Engineer: The target is copper resistance protein C from Pseudomonas syringae pv. tomato: HPKLVSSTPAEGSEGAAPAKIELHFSENLVTQFSGAKLVMTAMPGMEHSPMAVKAAVSGGGDPKTMVITPASPLTAGTYKVDWRAVSSDTHPITGSVTFKVK

The starting binder is a nanobody: AVQLQASGGGFVQPGGSLRLSCAASGFTFSDYSMGWFRQAPGKEREFVSYINSSGSTTYYEDSVKGRFTISRDNSKNTVYLQMNSLRAEDTATYYCAASEVEDDIEHMKFYWGQGTQVTVSS

Computed backbone of the complex, before any changes:
């Protein structure tokens, strides 16, 4: 079963706006059946309903890595990546990563 | 009940051709992207090909590009794999798979079909 091994930004971290978000899995992914969504859940001082953030999802050259590239630089706030990982011989596994910008 | 029934496998000489079919039932076929995978004895299952729900976008594993063609007929709830210029290394059980096209990542459904055997040998 694929498991999320690590991410950049890391779960629960706070930092500068990343140019890309990387999810590193324990197994090779079938990228055509794997995916992710990026949402913003809070602005500084104001939580809100999840708002979709336009981003492209791609493989990272390494078959165990999923890359999420925001279409525009991320502004300060709280973000969540909801992900789905499919390997060639297992059912999909889902999860999320949350991080803050600034 | 969801069913994905793959068929069309068989014995063929190197350089030959086969056409696999995968008939789907139990879900709205036009809402699903489809794929083919294969597994040779003693090896891990590997991705072969993908087609999106409308049929407008396809992908192929490098070793089959130019030899295999995935297609679908949404009126017949069927995905196909046309396999040309077959080689001994194409010998495997071939499986189809279906993935729901949804924005809700955590609720997207995914199904495996039963396999069909392809044997390429002189």
């Amino acid at each position: 079963h694929p498991k999320l091994v690590s991410s950049t930004p890391a779960e629960g971290s706070e930092g500068a706006a990343p140019a890309k978000i990387e999810l590193h899995f324990s197994e090779n992914l079938v990228t055509q059946f794997s995916g992710a969504k990026l949402v913003m859940t809070a602005m500084p001082g104001m939580e809100h309903s999840p708002m979709a953030v336009k981003a492209a999802v791609s493989g990272g050259g390494d078959p165990k890595t999923m890359v999420i590239t925001p279409a525009s630089p991320l502004t300060a706030g709280t973000y969540k990546v909801d992900w789905r990982a499919v390997s060639s011989d297992t059912h999909p596994i889902t999860g999320s990563v949350t991080f803050k910008v600034k | 009940a969801v069913q994905l029934q793959a068929s069309g496998g068989g014995f063929v000489q190197p350089g030959g051709s086969l056409r696999l079919s995968c008939a789907a039932s139990g879900f709205t076929f036009s809402d699903y992207s489809m794929g083919w995978f294969r597994q040779a004895p003693g090896k891990e299952r590997e991705f072969v090909s993908y087609i999106n729900s409308s049929g407008s976008t396809t992908y192929y594993e490098d070793s089959v590009k130019g030899r295999f063609t995935i297609s679908r007929d949404n009126s017949k709830n069927t995905v196909y794999l046309q396999m040309n210029s077959l080689r001994a290394e194409d010998t495997a059980t071939y499986y189809c798979a279906a993935s729901e096209v949804e924005d809700d990542i955590e609720h997207m459904k995914f199904y495996w079909g039963q396999g069909t055997q392809v044997t390429v040998s002189s």

Where do they meet?

Analyst: The target site spans strand residues, including Gly35 to Lys37, Asp82 to Arg84 and Thr94 to Ser96, and loop residues such as Gln32, Phe33, Ser88 and Pro92. The nanobody's framework and CDR2 rest against the loops, while CDR3 also reaches the strands. Numbering is sequential along each chain, not an antibody scheme. All structures and binding effects here are computed predictions, not laboratory measurements.

Engineer: Binder Ser99 touches target Phe33 and hydrogen-bonds to Arg84, while binder Phe110 lies against target Phe33, Val86 and Pro92. What do S99D and F110L do?

Analyst: Predicted affinity is far lower, so the starting design remains the baseline. There is no reliable pose to show which substitution is responsible.

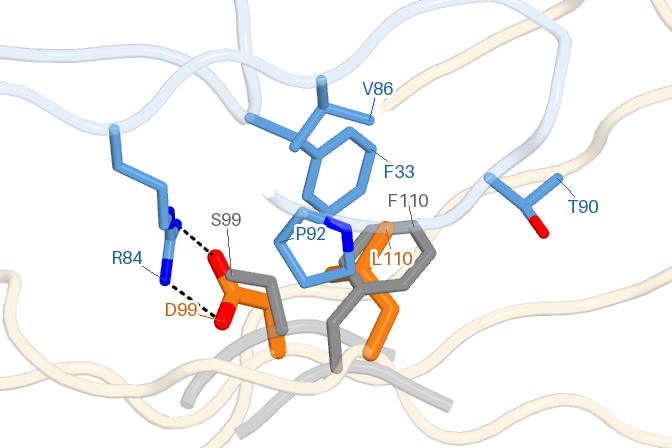
S99D and F110L near target Phe33, Arg84, Val86 and Pro92, with old side chains gray, new ones orange and target residues blue. Each close-up shows one of several predicted models, with close polar atoms joined by dashes; the text follows the consensus of the predictions, so the two can differ.

Engineer: What about pairing S99D with S33K? Binder Ser33, in CDR1, only grazes target Phe33.

Analyst: That design is predicted to bind more tightly and becomes the baseline. Binder Lys33 hydrogen-bonds to the target's Gln32 backbone, binder Asp99 forms a salt bridge with target Arg84, and both touch target Phe33. Either new polar contact could contribute. Since aspartate is acceptable here, F110L looks the likelier cause of the previous loss.

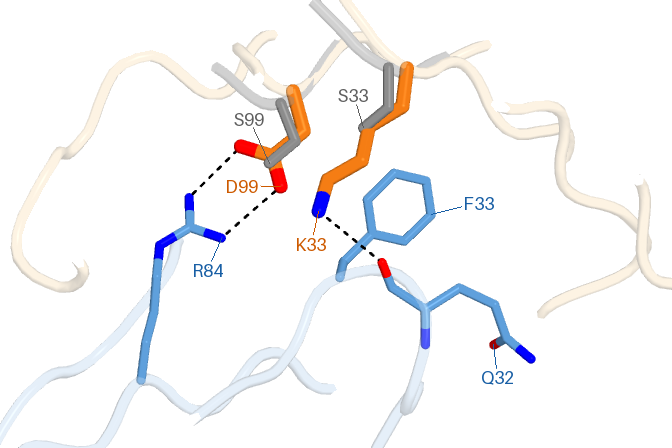
S33K and S99D beside target Gln32, Phe33 and Arg84.

Engineer: Binder Ile105 now touches target Gly35, Ala36, Asp82 and Arg84. Binder Glu106 touches target Thr94 and sits near the similarly charged Asp82. How do I105M and E106Y fare?

Analyst: They are expected to help, and both carry forward. Binder Met105 keeps those contacts and adds target Lys37. Binder Tyr106 lies against target Asp82, Thr94 and Gly95, hydrogen-bonding to Asp82 and the Gly95 backbone. Trading charge repulsion for hydrogen bonds plausibly helps, as may methionine's reach, but their shares cannot be separated.

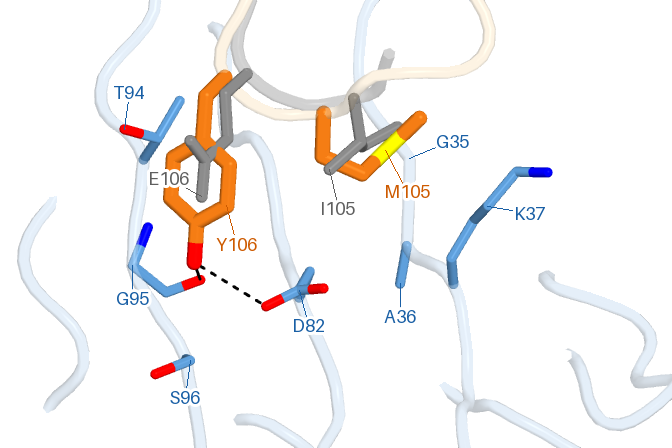
I105M and E106Y with target Gly35 to Lys37, Asp82, Thr94 and Gly95.

Engineer: Suppose that methionine changes through M105V, together with H107K. Binder His107 rests on target Arg84 and bonds to it through its own backbone.

Analyst: The pair is computed to be strongly unfavorable. Binder Val105 touches target Ala36, Asp82 and Trp83 but misses Gly35, Lys37 and Arg84. Binder Lys107 keeps only the backbone bond. Valine may be too short, and lysine brings positive charge near the arginine. A new salt bridge from binder Asp104 to target Lys37 apparently cannot compensate.

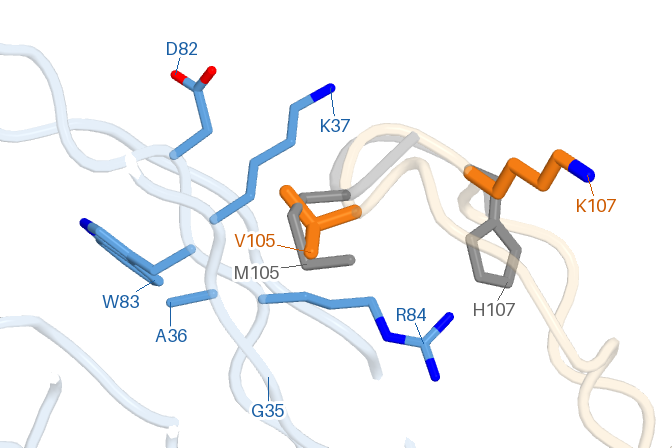
M105V and H107K against target Gly35 to Lys37 and Asp82 to Arg84.

Engineer: And D99K with F110S? These replace the binder's salt bridge partner for target Arg84 and its ring against target Phe33, Val86 and Pro92.

Analyst: This design is predicted to bind far more weakly. Its placement is uncertain, so I can only infer that lysine repels target Arg84 and serine leaves the hydrophobic patch uncovered.

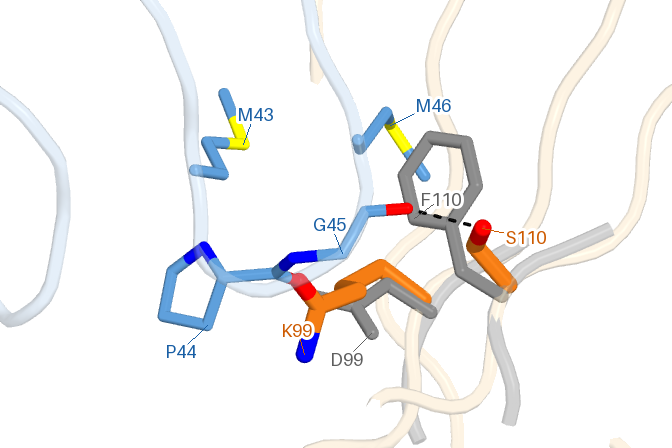
D99K and F110S, with the old binder overlaid on the new pose, near target Met43, Pro44, Gly45 and Met46.

Engineer: D99L changes the same salt bridge position, and Y106T replaces the tyrosine bonded to target Asp82 and Gly95. What happens?

Analyst: Predicted affinity drops sharply, and no dependable pose emerges. Leucine cannot form a salt bridge, and threonine probably cannot span the tyrosine's contacts. Either could matter.

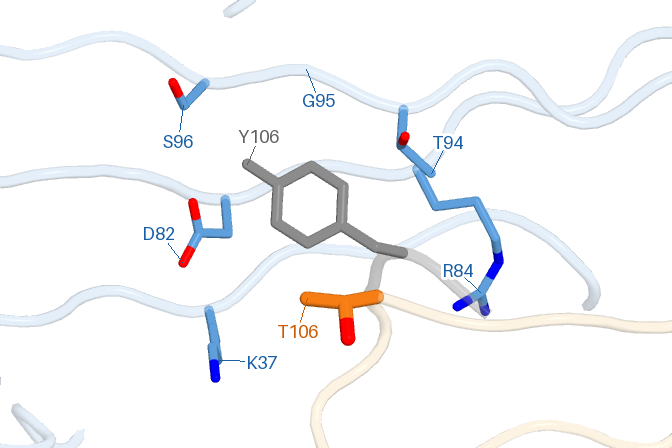
Y106T with target Asp82, Arg84, Thr94 and Gly95.

Engineer: Binder Asp103 makes only glancing contact with target Lys37. What does D103Y do alone?

Analyst: It is expected to hurt. Binder Tyr103 hydrogen-bonds to the target's Ala36 backbone and, through its own backbone, to Lys37. However, binder Met105 loses target Gly35, Ala36 and Arg84. The new bonds seem to come at the expense of a neighbor's packing.

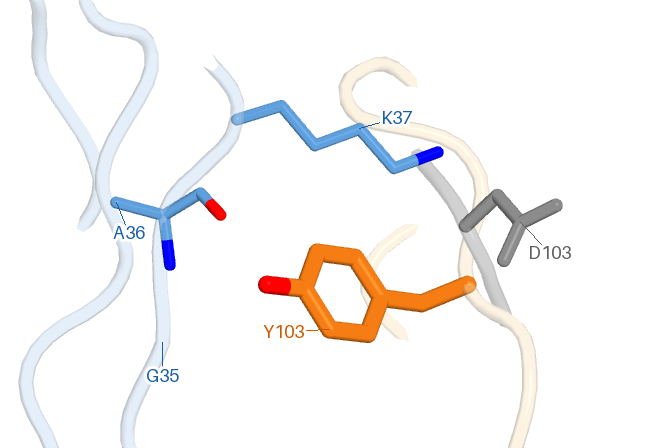
D103Y beside target Gly35, Ala36 and Lys37.

Engineer: How about Y106R and F110D? The old rings cover the target's Asp82, Thr94 and Gly95 patch and its Phe33, Val86 and Pro92 patch, respectively.

Analyst: Together they are computed to be highly unfavorable, with no trustworthy pose. Losing both rings probably removes much packing, and aspartate would be costly to bury against hydrophobic residues.

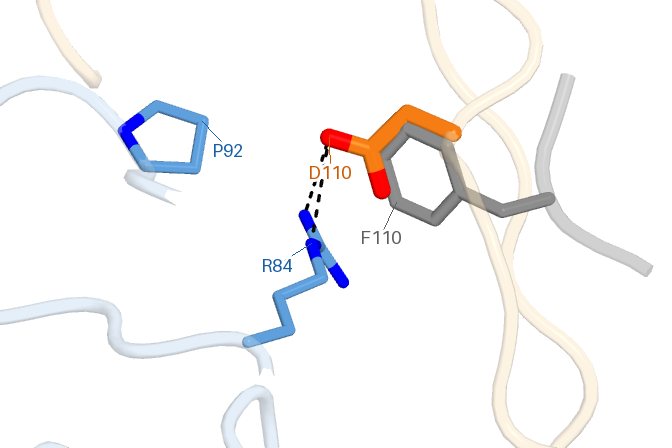
F110D near target Arg84 and Pro92, with the old binder overlaid on the new pose.

Engineer: Take D103F with M105N. The binder's aspartate just brushes target Lys37, while its methionine spans target Gly35 to Lys37, Asp82 and Arg84.

Analyst: Binding is predicted to be much weaker. Binder Phe103 packs against target Ala36, Lys37 and Asp82 to Arg84, but binder Asn105 contacts only target Asp82. It hydrogen-bonds there, while binder Tyr106 loses its own bond to that residue. The added ring apparently cannot make up for the disrupted arrangement.

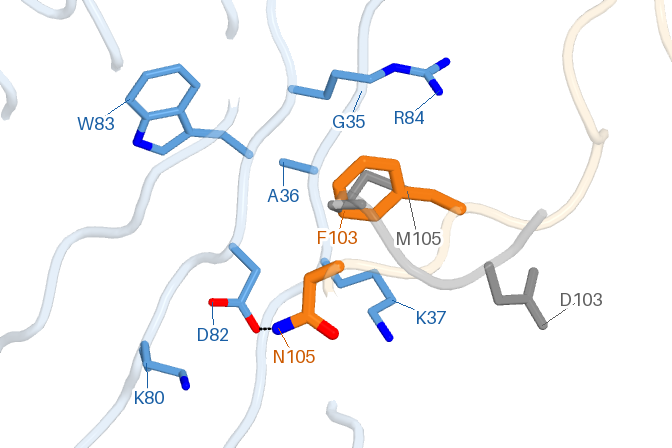
D103F and M105N with target Ala36, Lys37 and Asp82 to Arg84.

Engineer: Binder Met108 touches target Pro92 in the baseline. What comes of M108Q?

Analyst: Predicted affinity is slightly higher, and the substitution joins the baseline. Binder Gln108 hydrogen-bonds to the backbone of target Pro92. Glutamine is about as long as methionine, and its amide can donate to a carbonyl, which may explain the small gain.

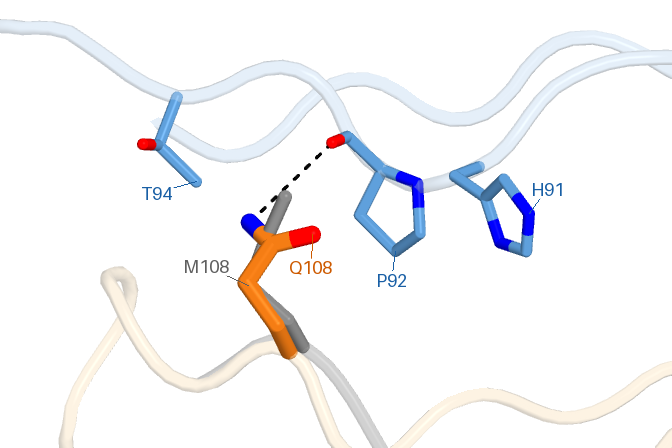
M108Q beside target His91, Pro92 and Thr94.

Engineer: What of D99Y with M105Q? Binder Asp99 still pairs with target Arg84, and binder Met105 now covers target Gly35, Ala36, Asp82 and Arg84.

Analyst: They are expected to hurt badly, and the binder cannot be placed with confidence. Tyrosine gives up the charge and may crowd the site, while glutamine makes a packing side chain polar.

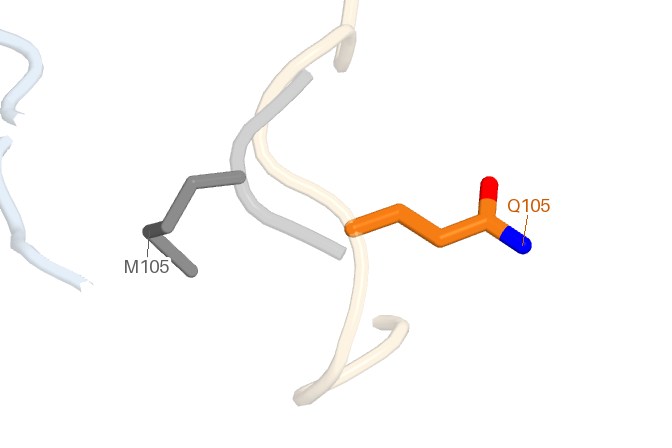
M105Q, with the old binder overlaid on the new pose and no target residue close enough to draw.

Engineer: In CDR2, binder Tyr59 leans on target Gln32. How does Y59T compare?

Analyst: Predicted affinity is probably lower, so tyrosine stays. Binder Thr59 hydrogen-bonds to target Gln32, and binder Trp112 shifts from target Ser88 to Thr90. The ring's packing may be worth more than the new bond, but the contacts do not settle it.

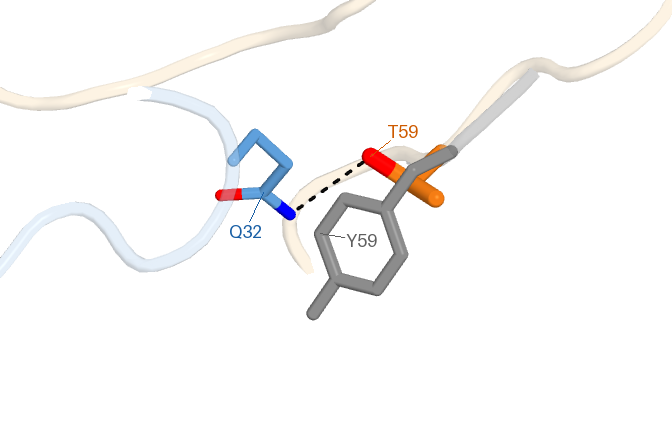
Y59T next to target Gln32.

Engineer: Consider M105I with H107D, changing the methionine that lies across the target strands and the histidine on target Arg84.

Analyst: That combination is computed to be unfavorable. Binder Ile105 touches target Gly35 to Lys37, Asp82 and Trp83, and binder Asp107 touches target Pro92. Neither holds target Arg84, despite aspartate's opposite charge, and binder Tyr106 loses target Asp82 and Thr94. A shifted CDR3 is a plausible cause.

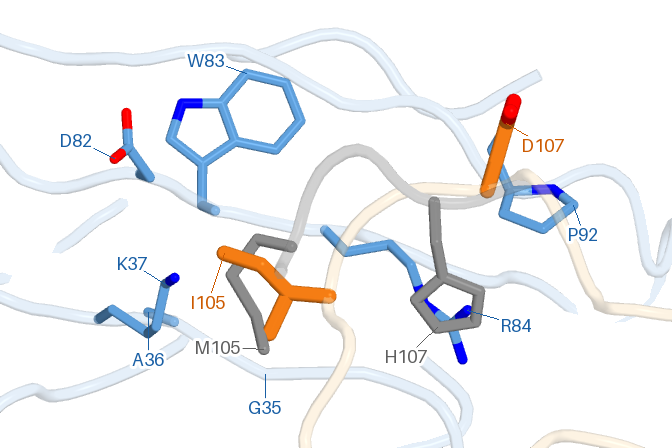
M105I and H107D with target Gly35 to Lys37, Asp82 to Arg84 and Pro92.

Engineer: Binder Tyr50 sits against target Gln32 and Phe33. What if Y50W accompanies M105D at the strand contact?

Analyst: Predicted affinity is far lower, without a credible pose. Aspartate could be repelled by target Asp82, and tryptophan may be too bulky, but neither effect is isolated.

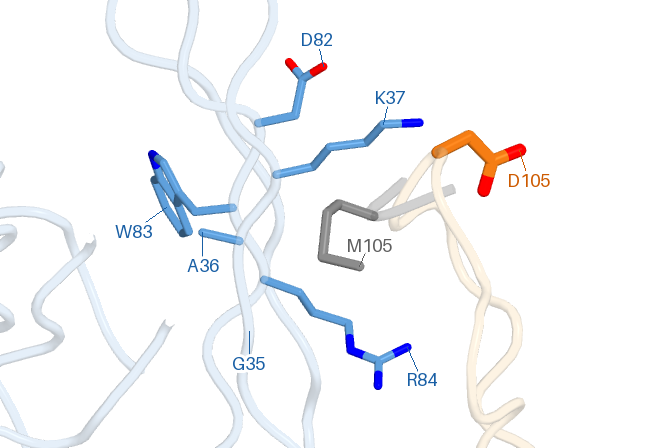
M105D with target Gly35 to Lys37 and Asp82 to Arg84.

Engineer: And M105Q by itself, replacing only the side chain on target Gly35, Ala36, Asp82 and Arg84?

Analyst: It is predicted to bind much more weakly. Binder Gln105 has no consistent target contact, and binder Tyr106 loses its packing on target Thr94 and its bond to Gly95. Since glutamine is similar in length, methionine's nonpolar character likely anchors this stretch. The exchange that suits binder position 108 does not transfer here.

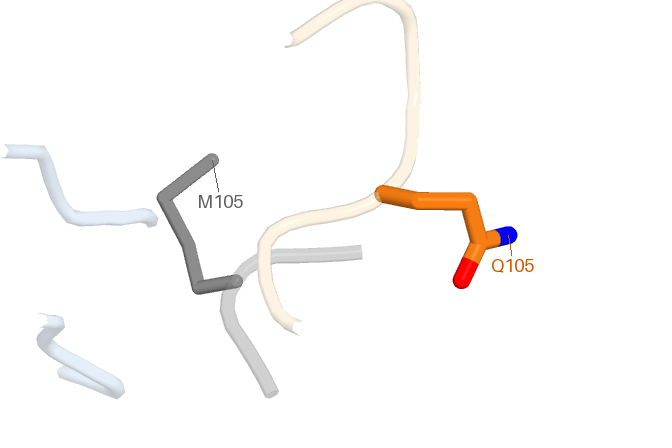
M105Q alone, with the old binder overlaid on the new pose and no target residue near enough to show.

Engineer: What about D103Y with Q108L? Binder Asp103 skims target Lys37, and binder Gln108 bonds to the target's Pro92 backbone.

Analyst: The pair is expected to hurt greatly. Binder Tyr103 hydrogen-bonds to target Gly35, Ala36 and Lys37, while binder Leu108 trades its bond for packing on target Arg84 and Thr94. Binder Met105 again loses target Gly35, and framework residues Phe37 and Arg45 lose interactions with target Ser88. The local gains may pull the wider interface out of position.

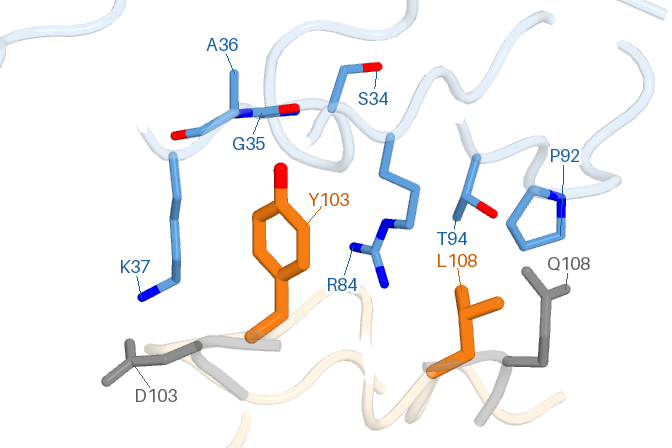
D103Y and Q108L with target Gly35 to Lys37, Arg84, Pro92 and Thr94.

Engineer: How do M105K and Y106S fare? Both old residues touch target Asp82, with the methionine extending to Gly35 and the tyrosine to Gly95.

Analyst: They are computed to be very unfavorable, and the pose is unresolved. Lysine probably puts charge where nonpolar packing is preferred, and serine is likely too small to replace the ring.

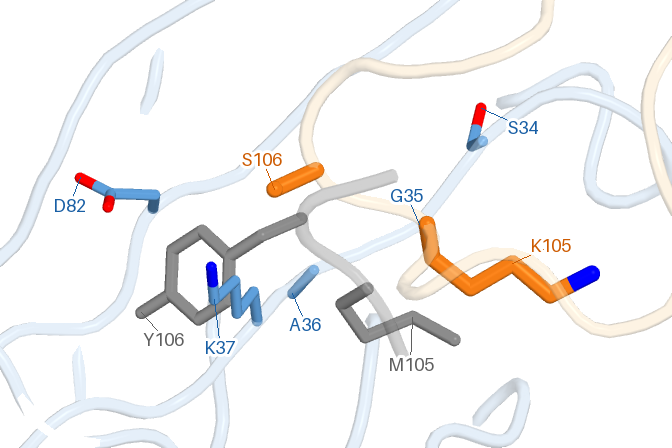
M105K and Y106S near target Ser34 to Lys37 and Asp82, with the old binder overlaid on the new pose.

Engineer: Which design ranks highest overall?

Analyst: The one carrying S33K, S99D, I105M, E106Y and M108Q. Its predicted affinity is far higher than the starting design's, and its modelled interface is moderately confident. Its sequence is: AVQLQASGGGFVQPGGSLRLSCAASGFTFSDYKMGWFRQAPGKEREFVSYINSSGSTTYYEDSVKGRFTISRDNSKNTVYLQMNSLRAEDTATYYCAADEVEDDMYHQKFYWGQGTQVTVSS

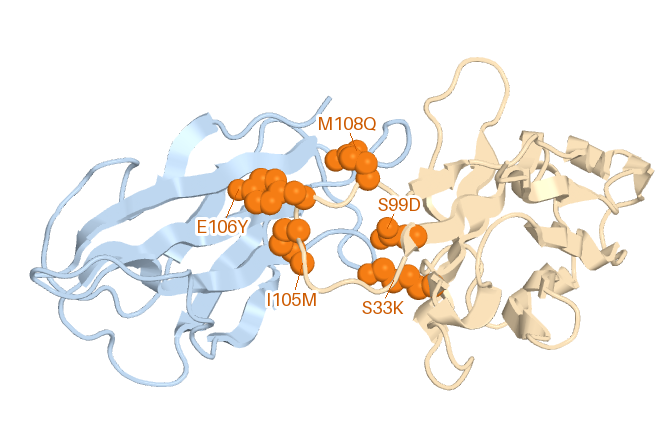
The whole final complex, with the target pale blue, the binder pale orange and side chains that differ from the start as orange spheres.

Engineer: So what does this target want from a binder?

Analyst: The predictions favor a long, flexible, nonpolar side chain at binder position 105, lying across the target strands. They also favor aspartate at 99 facing target Arg84, tyrosine at 106 bonding to target Asp82 and Gly95, and phenylalanine at 110 covering target Phe33, Val86 and Pro92. Those three preferences rest on paired substitutions, as do those for binder Lys33 and His107. Binder Gln108 adds a little, and Tyr59 is probably worth keeping. Framework residues Phe37, Arg45, Phe47 and Trp112 contact the target loops, though no design varies them.

The predictions argue against short, polar or charged residues at binder position 105, positive or bulky ones at 99, and removing the rings at 106 and 110. They also disfavor aromatics at 103, where added contacts come with losses among the neighbors.